# Side-chain swaps in a minibinder against a metal-sensitive transcriptional regulator

The starting design was a 94-residue minibinder that laid two helices across a largely helical surface of its target, a metal-sensitive transcriptional regulator from the Terrabacteria group. All structures were predicted, and every change in binding came from a computational assessment of those structures, not from measurement.

Target sequence, possibly a single domain of the protein: MASTDTESTSTRGYSTTKDQLQKRLRRIEGQVRGLQGMVEDDRWCPDILQQVAAVQAALNKVALGLAEGHVRHCMSAGTDDPQRRDDMTHELMQALGRLTR

Starting binder sequence: GRREVQRRIRRLRRLIAFLRRFVRGLQRKERAVRRRIRATRRAGRPDSPRVVRILGYRLEFLVEFIDIFEGLIDGLLRLLAAEEAADARRALAE

Predicted structure:
């Protein structure tokens, strides 16, 4: 039985991936500790910058997971107040647009 | 009333148009990153694997971002169709 217990987190869109997001954040924490060690060891700067890029990519995946959940939640909830849904979607798009600059 | 449904239809159309423009911008960036990856591989420099890996992170982000917002657009198109059908039923009942 490979089924995940997502029923307990279905009240919020991004809640269906809460365990996944927390696992990603714990991995990022370890990656940052690794960066601290690289700096302490005076590692070659391009190697450190490559690791920084990897941490940035991992954080972007967390942001995408949150955005996907939020979008699903807004689509479900927006049948009650469509204007609020549209406004919240617009604001989210602007916030996420900054991440792609 | 019917004025409210028509107002919601106009708002949905504007939102969908905005999102389509935004996604088209992301698609242009995706294509540019794919071109840079190909050029980097063809160049075959000692740092090419590192540069390709970094560009790959950017490409993955753009692809996933686009997929999420294409799904949002599809959902909004379904809501628009429902509002248009409701408006048509009201117009017919007059």

On binder helix 1, F18, L19 and F22 gathered around target M93, while L26 and K29 reached target T100. Helix 2 ran from a polar end, where binder R50 met target D47 and Q50, past target alanines A53, A54 and A57, to a hydrophobic stretch formed by target L64, L96, V71 and M75. Along the way, binder E60 made a salt bridge with target K61.

Each mutant was built on and compared with the baseline, the best design up to that point. All swaps refer to binder positions.

## The hydrophobic middle and its flanks

F61H, in helix 2, weakened predicted binding. The phenylalanine had rested against target N60, L64, L99 and T100. Histidine is smaller and more polar, so it probably suited these leucines less well, although the mutant could not be placed reliably on the target.

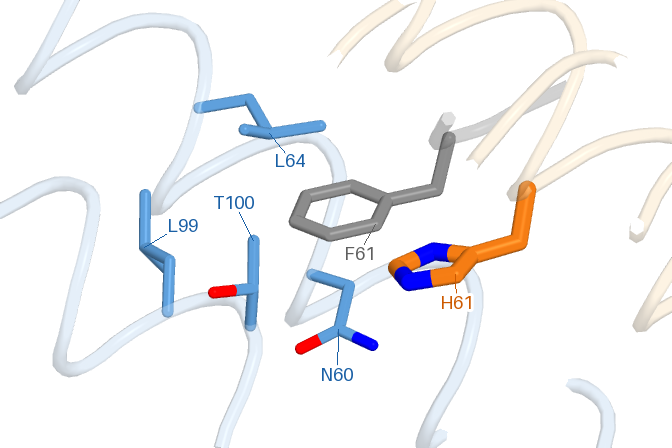
F61H beside target N60, L64, L99 and T100, with the old side chain in gray, the new one in orange and target residues in blue. These views use one predicted model apiece and draw its polar contacts as dashes; a bond that most other predictions lack is treated as absent in the text.

F22H+R58V, one swap in each helix, was disfavored by the calculation. Binder F22 had covered target M93 and G97, whereas R58 had only grazed target T100 and R101. A polar ring beside the methionine was a plausible cost, but the swaps were not separated and the resulting pose was uncertain.

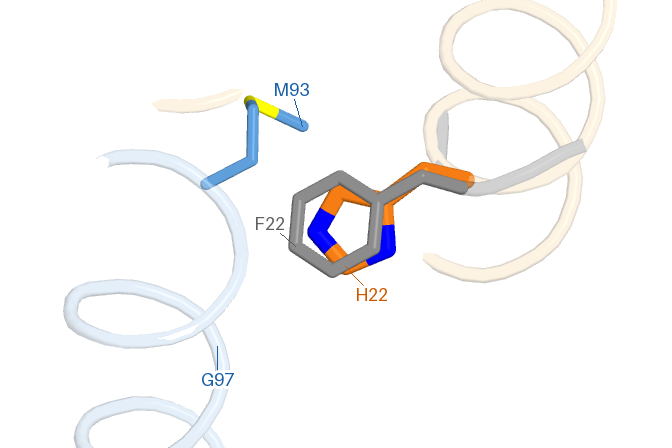
F22H overlaid on the baseline pose, with target M93 and G97.

Predicted affinity decreased with R50M+L72K, at opposite ends of the helix 2 interface. Binder R50 had lain against target W44, P46 and Q50, hydrogen-bonding to Q50 and forming a salt bridge with D47. Binder L72 had contacted target V71 and M75. No dependable pose emerged, and either removing a paired charge or putting one on a nonpolar patch could have been responsible.

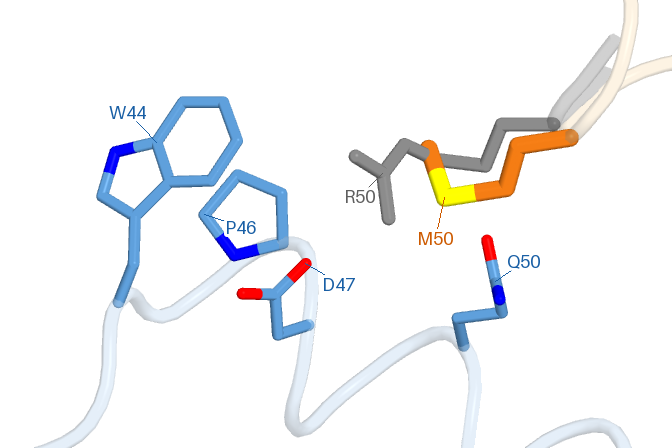
R50M superimposed on the baseline pose, with target W44, P46, D47 and Q50.

G75P left the ranking essentially unchanged and was not kept. The helix 2 glycine had made only glancing contact with target M75. Proline usually strains a helix, and without a trustworthy pose the lack of a penalty went unexplained.

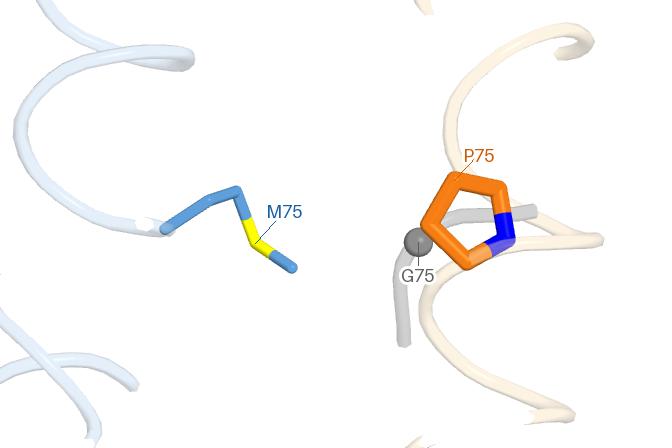
G75P laid onto the baseline pose, next to target M75.

I54W was predicted to destabilize the complex. Binder I54, in helix 2, had sat against target A53. An alanine lets a partner helix approach closely and may have left too little room for tryptophan, though the mutant's placement was too uncertain to confirm this.

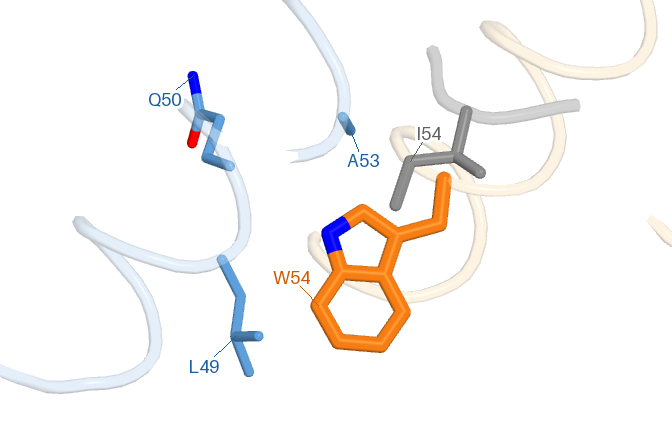
I54W with target L49, Q50 and A53.

R11M made no appreciable difference to predicted binding and was set aside. In the starting design, this helix 1 arginine had only brushed target Q83 and D86, so there may have been little to lose. The methionine's contacts could not be established.

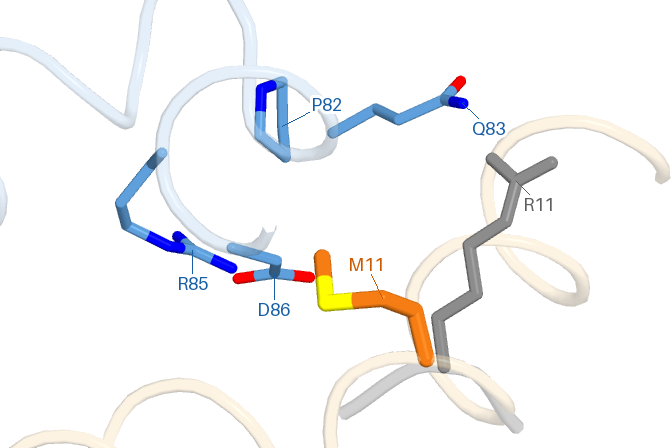
R11M overlaid on the baseline pose, with target P82, Q83, R85 and D86.

The F69W mutant ranked lower. Binder F69 had extended from helix 2 onto target M93 and L96. Tryptophan is also aromatic, so its extra bulk or polar ring nitrogen was the likely difficulty, but no reliable pose was available to check.

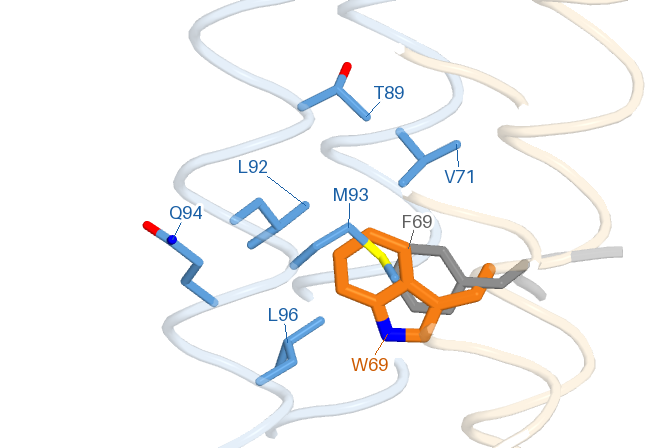
F69W superimposed on the baseline pose, among target V71, T89, L92, M93, Q94 and L96.

With F65L, predicted binding was far stronger, and this mutant became the baseline. The helix 2 phenylalanine had contacted target L64, L96 and T100; leucine kept L64 and L96 and gave up T100. New contacts formed between binder L19 and target T89, binder K29 and target T100, and binder I68 and target V71. The smaller side chain may have let both helices settle more snugly while still covering the target leucines.

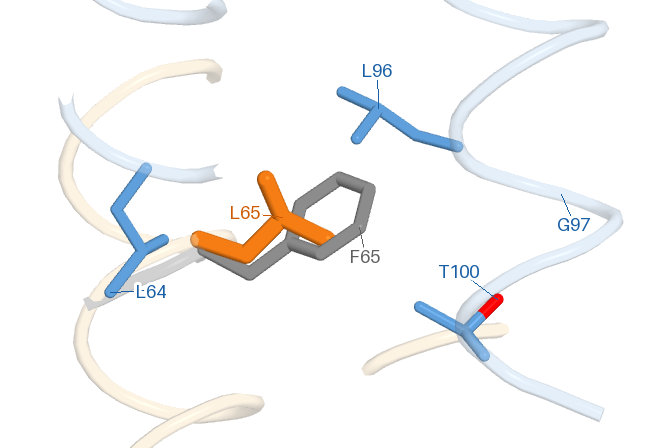
F65L with target L64, L96, G97 and T100.

## The methionine patch, the alanine stretch and the polar rim

On the F65L baseline, L76V decreased predicted affinity. Binder L76 had reached target M75 and R85, but the shorter valine scarcely met M75. In helix 1, R11 gained packing against target D86, while binder L15 and L19 lost theirs against target D86 and T89, respectively. Reduced reach at this end of helix 2 appeared to disturb the neighboring helix too.

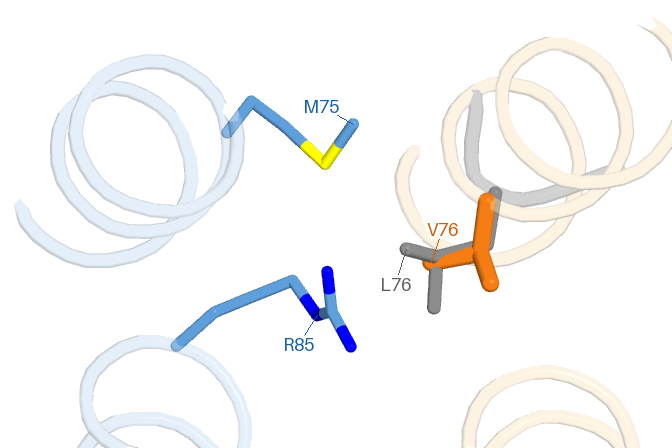
L76V with target M75 and R85.

The calculation disfavored I54Y+E60A. Tyrosine only skimmed target A53 and Q56, where isoleucine had packed against A53, and alanine abolished the salt bridge to target K61 without making a steady contact of its own. The result echoed I54W, but the lost charge pair could equally have contributed.

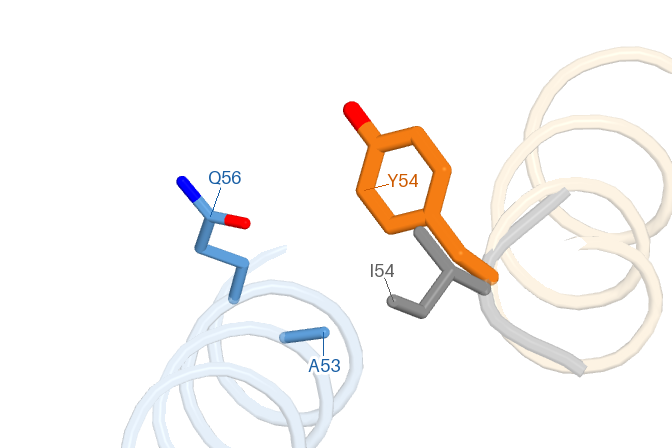
I54Y with target A53 and Q56.

R53T ranked about level with the baseline and was not adopted. Arginine and threonine alike made marginal contact with target Q50 from helix 2. Binder R50 lost its packing against target W44, apparently at little cost.

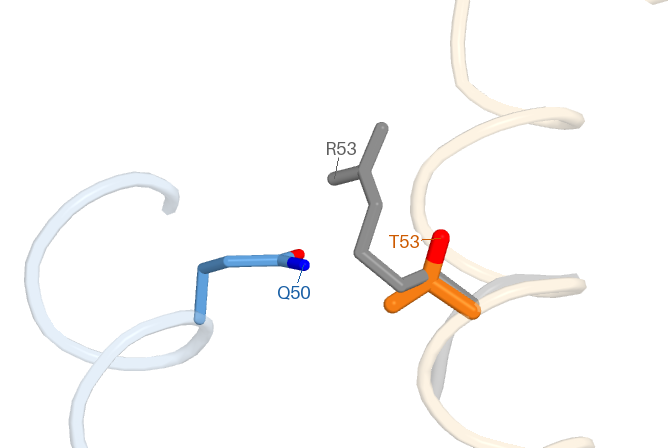
R53T beside target Q50.

R11T+L65I made predicted binding much weaker. In this baseline, binder R11 had packed against and hydrogen-bonded to target Q83 and formed a salt bridge with D86; threonine hardly reached D86. Binder I65 kept target L64 but exchanged L96 for T100, perhaps because isoleucine branches closer to the backbone than leucine. Binder F18 also lost target H90, and binder I68 lost target V71. The cost could not be assigned to either swap alone.

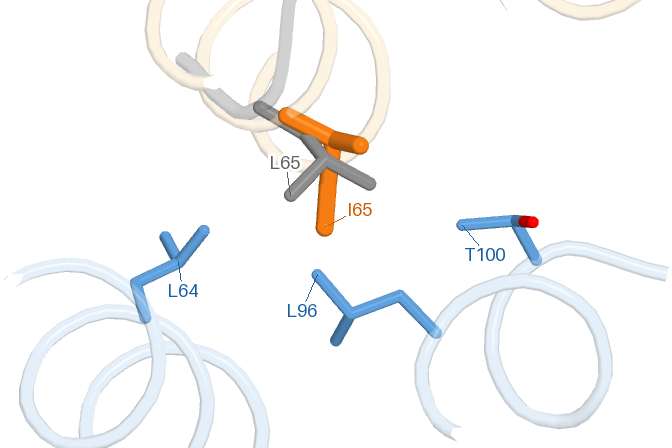
L65I with target L64, L96 and T100.

Predicted affinity held steady with R53A, which was not carried forward. Alanine, like arginine, lay at the fringe of target Q50. Binder R11 gained packing against target D86, while binder R50 drew away from target W44 and P46. Together with R53T, this suggested that the side chain at position 53 mattered little.

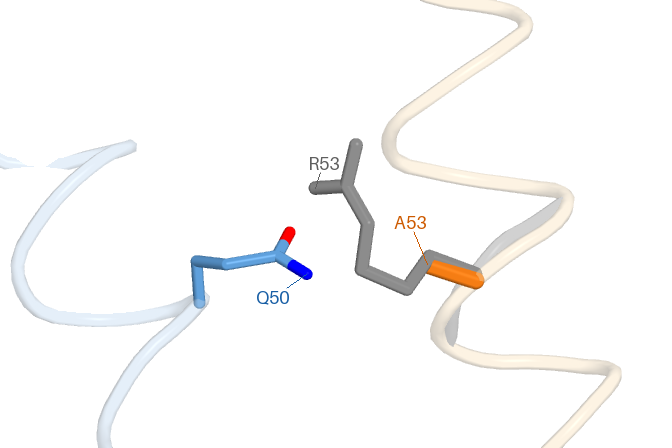
R53A beside target Q50.

## The nonpolar faces of both helices

L15Q, in helix 1, was predicted to destabilize the complex. Leucine had lain against target D86 and T89, whereas glutamine hydrogen-bonded to target R85 and T89. Binder R11 picked up target P82, and binder R50 lost target W44. The new hydrogen bonds probably did not repay the loss of nonpolar packing and the cost of taking an amide out of water.

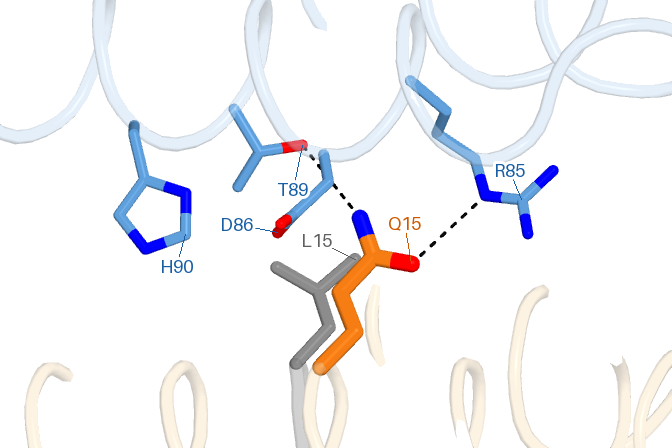
L15Q with target R85, D86, T89 and H90.

F22W+Y57L ranked lower than the baseline. Tryptophan contacted target M93, as phenylalanine had, and found no new partner for its added size. Leucine retained target A53 and A57 but not A54, suggesting that the broad tyrosine ring covered the alanines better. Binder R50 and L62 also lost target W44 and T100, respectively. Neither swap was tested alone.

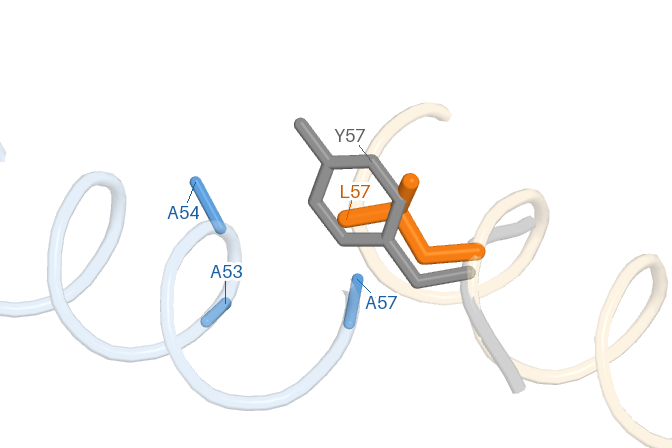
Y57L with target A53, A54 and A57.

L72R+L76I was strongly disfavored by the calculation. Both leucines had contacted target M75, with binder L72 also reaching target V71 and binder L76 reaching target R85. The mutant had no well-defined pose. As with L72K, a positive charge on this nonpolar patch was suspect, but isoleucine shares the β-branching of the disfavored L76V and may have added to the cost.

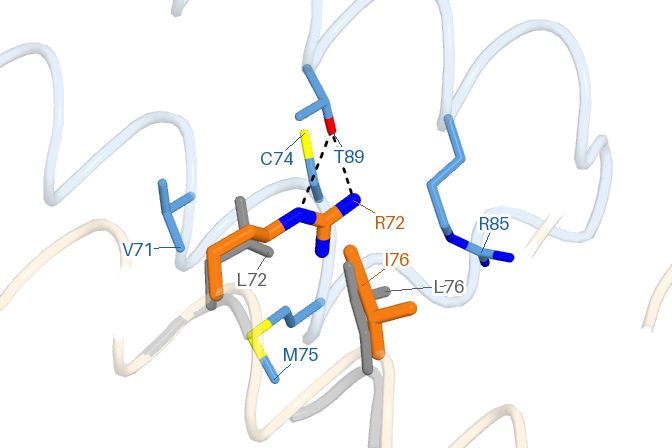
L72R+L76I with target V71, C74, M75, R85 and T89.

F61I sharply decreased predicted affinity. The ring had spanned target N60, L64 and T100, and the isoleucine mutant could not be positioned with confidence. Since histidine had also ranked lower, the site appeared to need a side chain that was both flat and nonpolar.

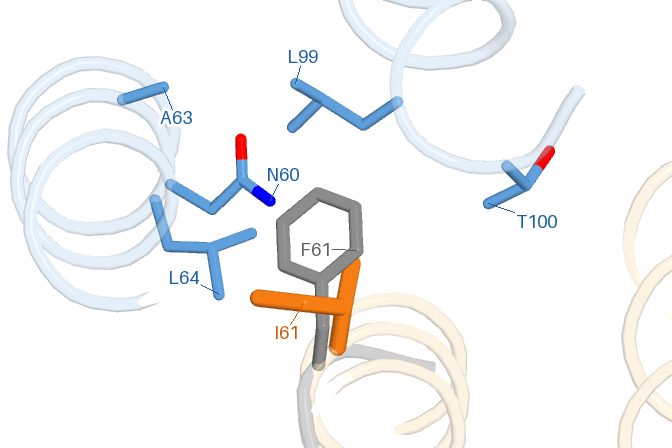
F61I with target N60, A63, L64, L99 and T100.

L72Y was predicted to stabilize the complex and joined F65L in the baseline. Tyrosine preserved the leucine's contacts with target V71 and M75, extended to C74 and T89, and hydrogen-bonded to T89. Binder R11 gained packing against target P82 and D86, as did binder L15 against target R85, while binder R50 lost target W44. Unlike lysine or arginine, tyrosine offered an uncharged ring with a polar tip, which probably suited a hydrophobic patch bordered by threonine.

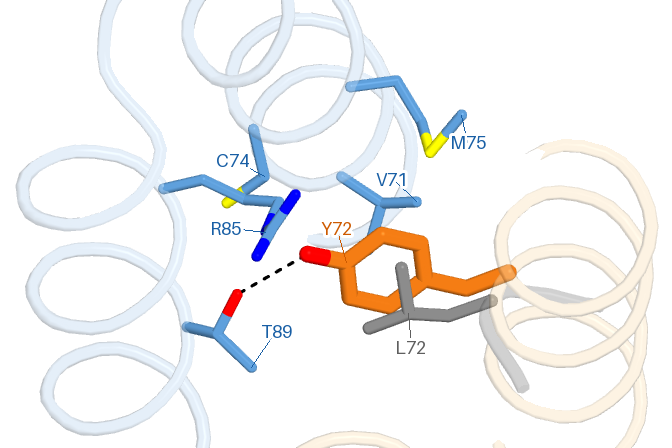
L72Y with target V71, C74, M75, R85 and T89.

F18A+I54V increased predicted affinity, and both swaps were kept. Binder F18 had leaned on target H90 and M93, which alanine only just reached, while valine maintained the isoleucine's contact with target A53. Binder F22 gained target L96, and binder F61 gained target A63. Trimming bulk may have let these rings seat better, although the share of each swap was unresolved.

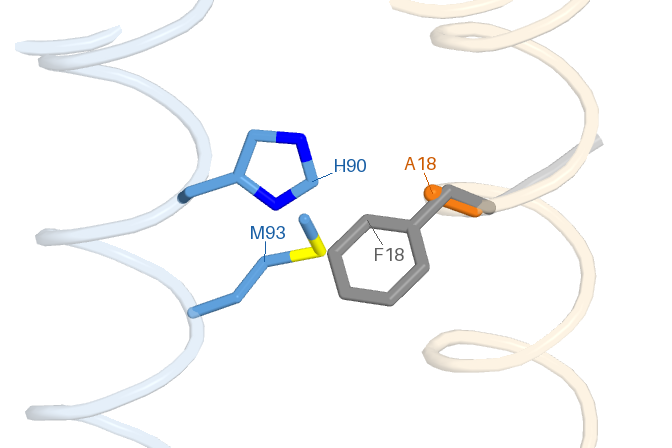
F18A with target H90 and M93.

## The interface as a whole

The best design was F18A+I54V+F65L+L72Y. It ranked far higher than the starting design, and its interface was predicted with confidence.

Final binder sequence: GRREVQRRIRRLRRLIAALRRFVRGLQRKERAVRRRIRATRRAGRPDSPRVVRVLGYRLEFLVELIDIFEGYIDGLLRLLAAEEAADARRALAE

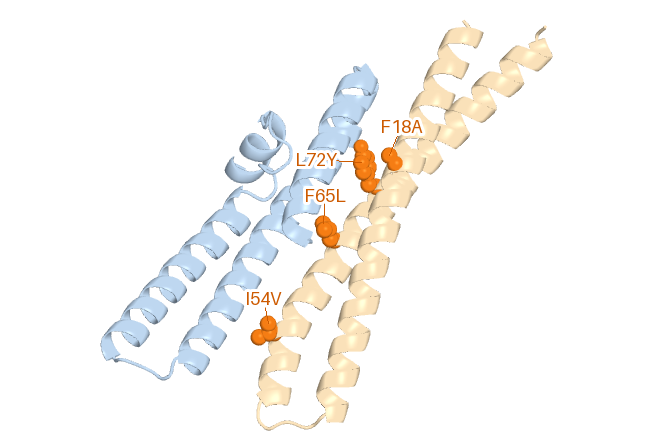
The final complex, with the target in pale blue, the binder in pale orange and the side chains changed by F18A+I54V+F65L+L72Y as orange spheres.

The predictions favored a hydrophobic core of closely fitted side chains over target L64, M93, L96 and T100. On the binder, this meant phenylalanine at 61 and 69, leucine at 65 and probably phenylalanine at 22. Around target M75 and T89, the preferred binder residues were tyrosine at 72 and leucine at 15 and 76. On evidence drawn mostly from paired swaps, the target's alanine stretch suited a compact aliphatic residue at binder position 54 and tyrosine at 57, and position 18 did not need a ring.

At the rim, the best design retained salt bridges from binder R11 to target D86 and from binder E60 and E64 to target K61, while binder position 53 was tolerant. The calculation argued against tryptophan at 54 or 69, histidine or isoleucine at 61, glutamine at 15 and valine at 76. Less directly, it also disfavored isoleucine at 65 and a positive charge at 72.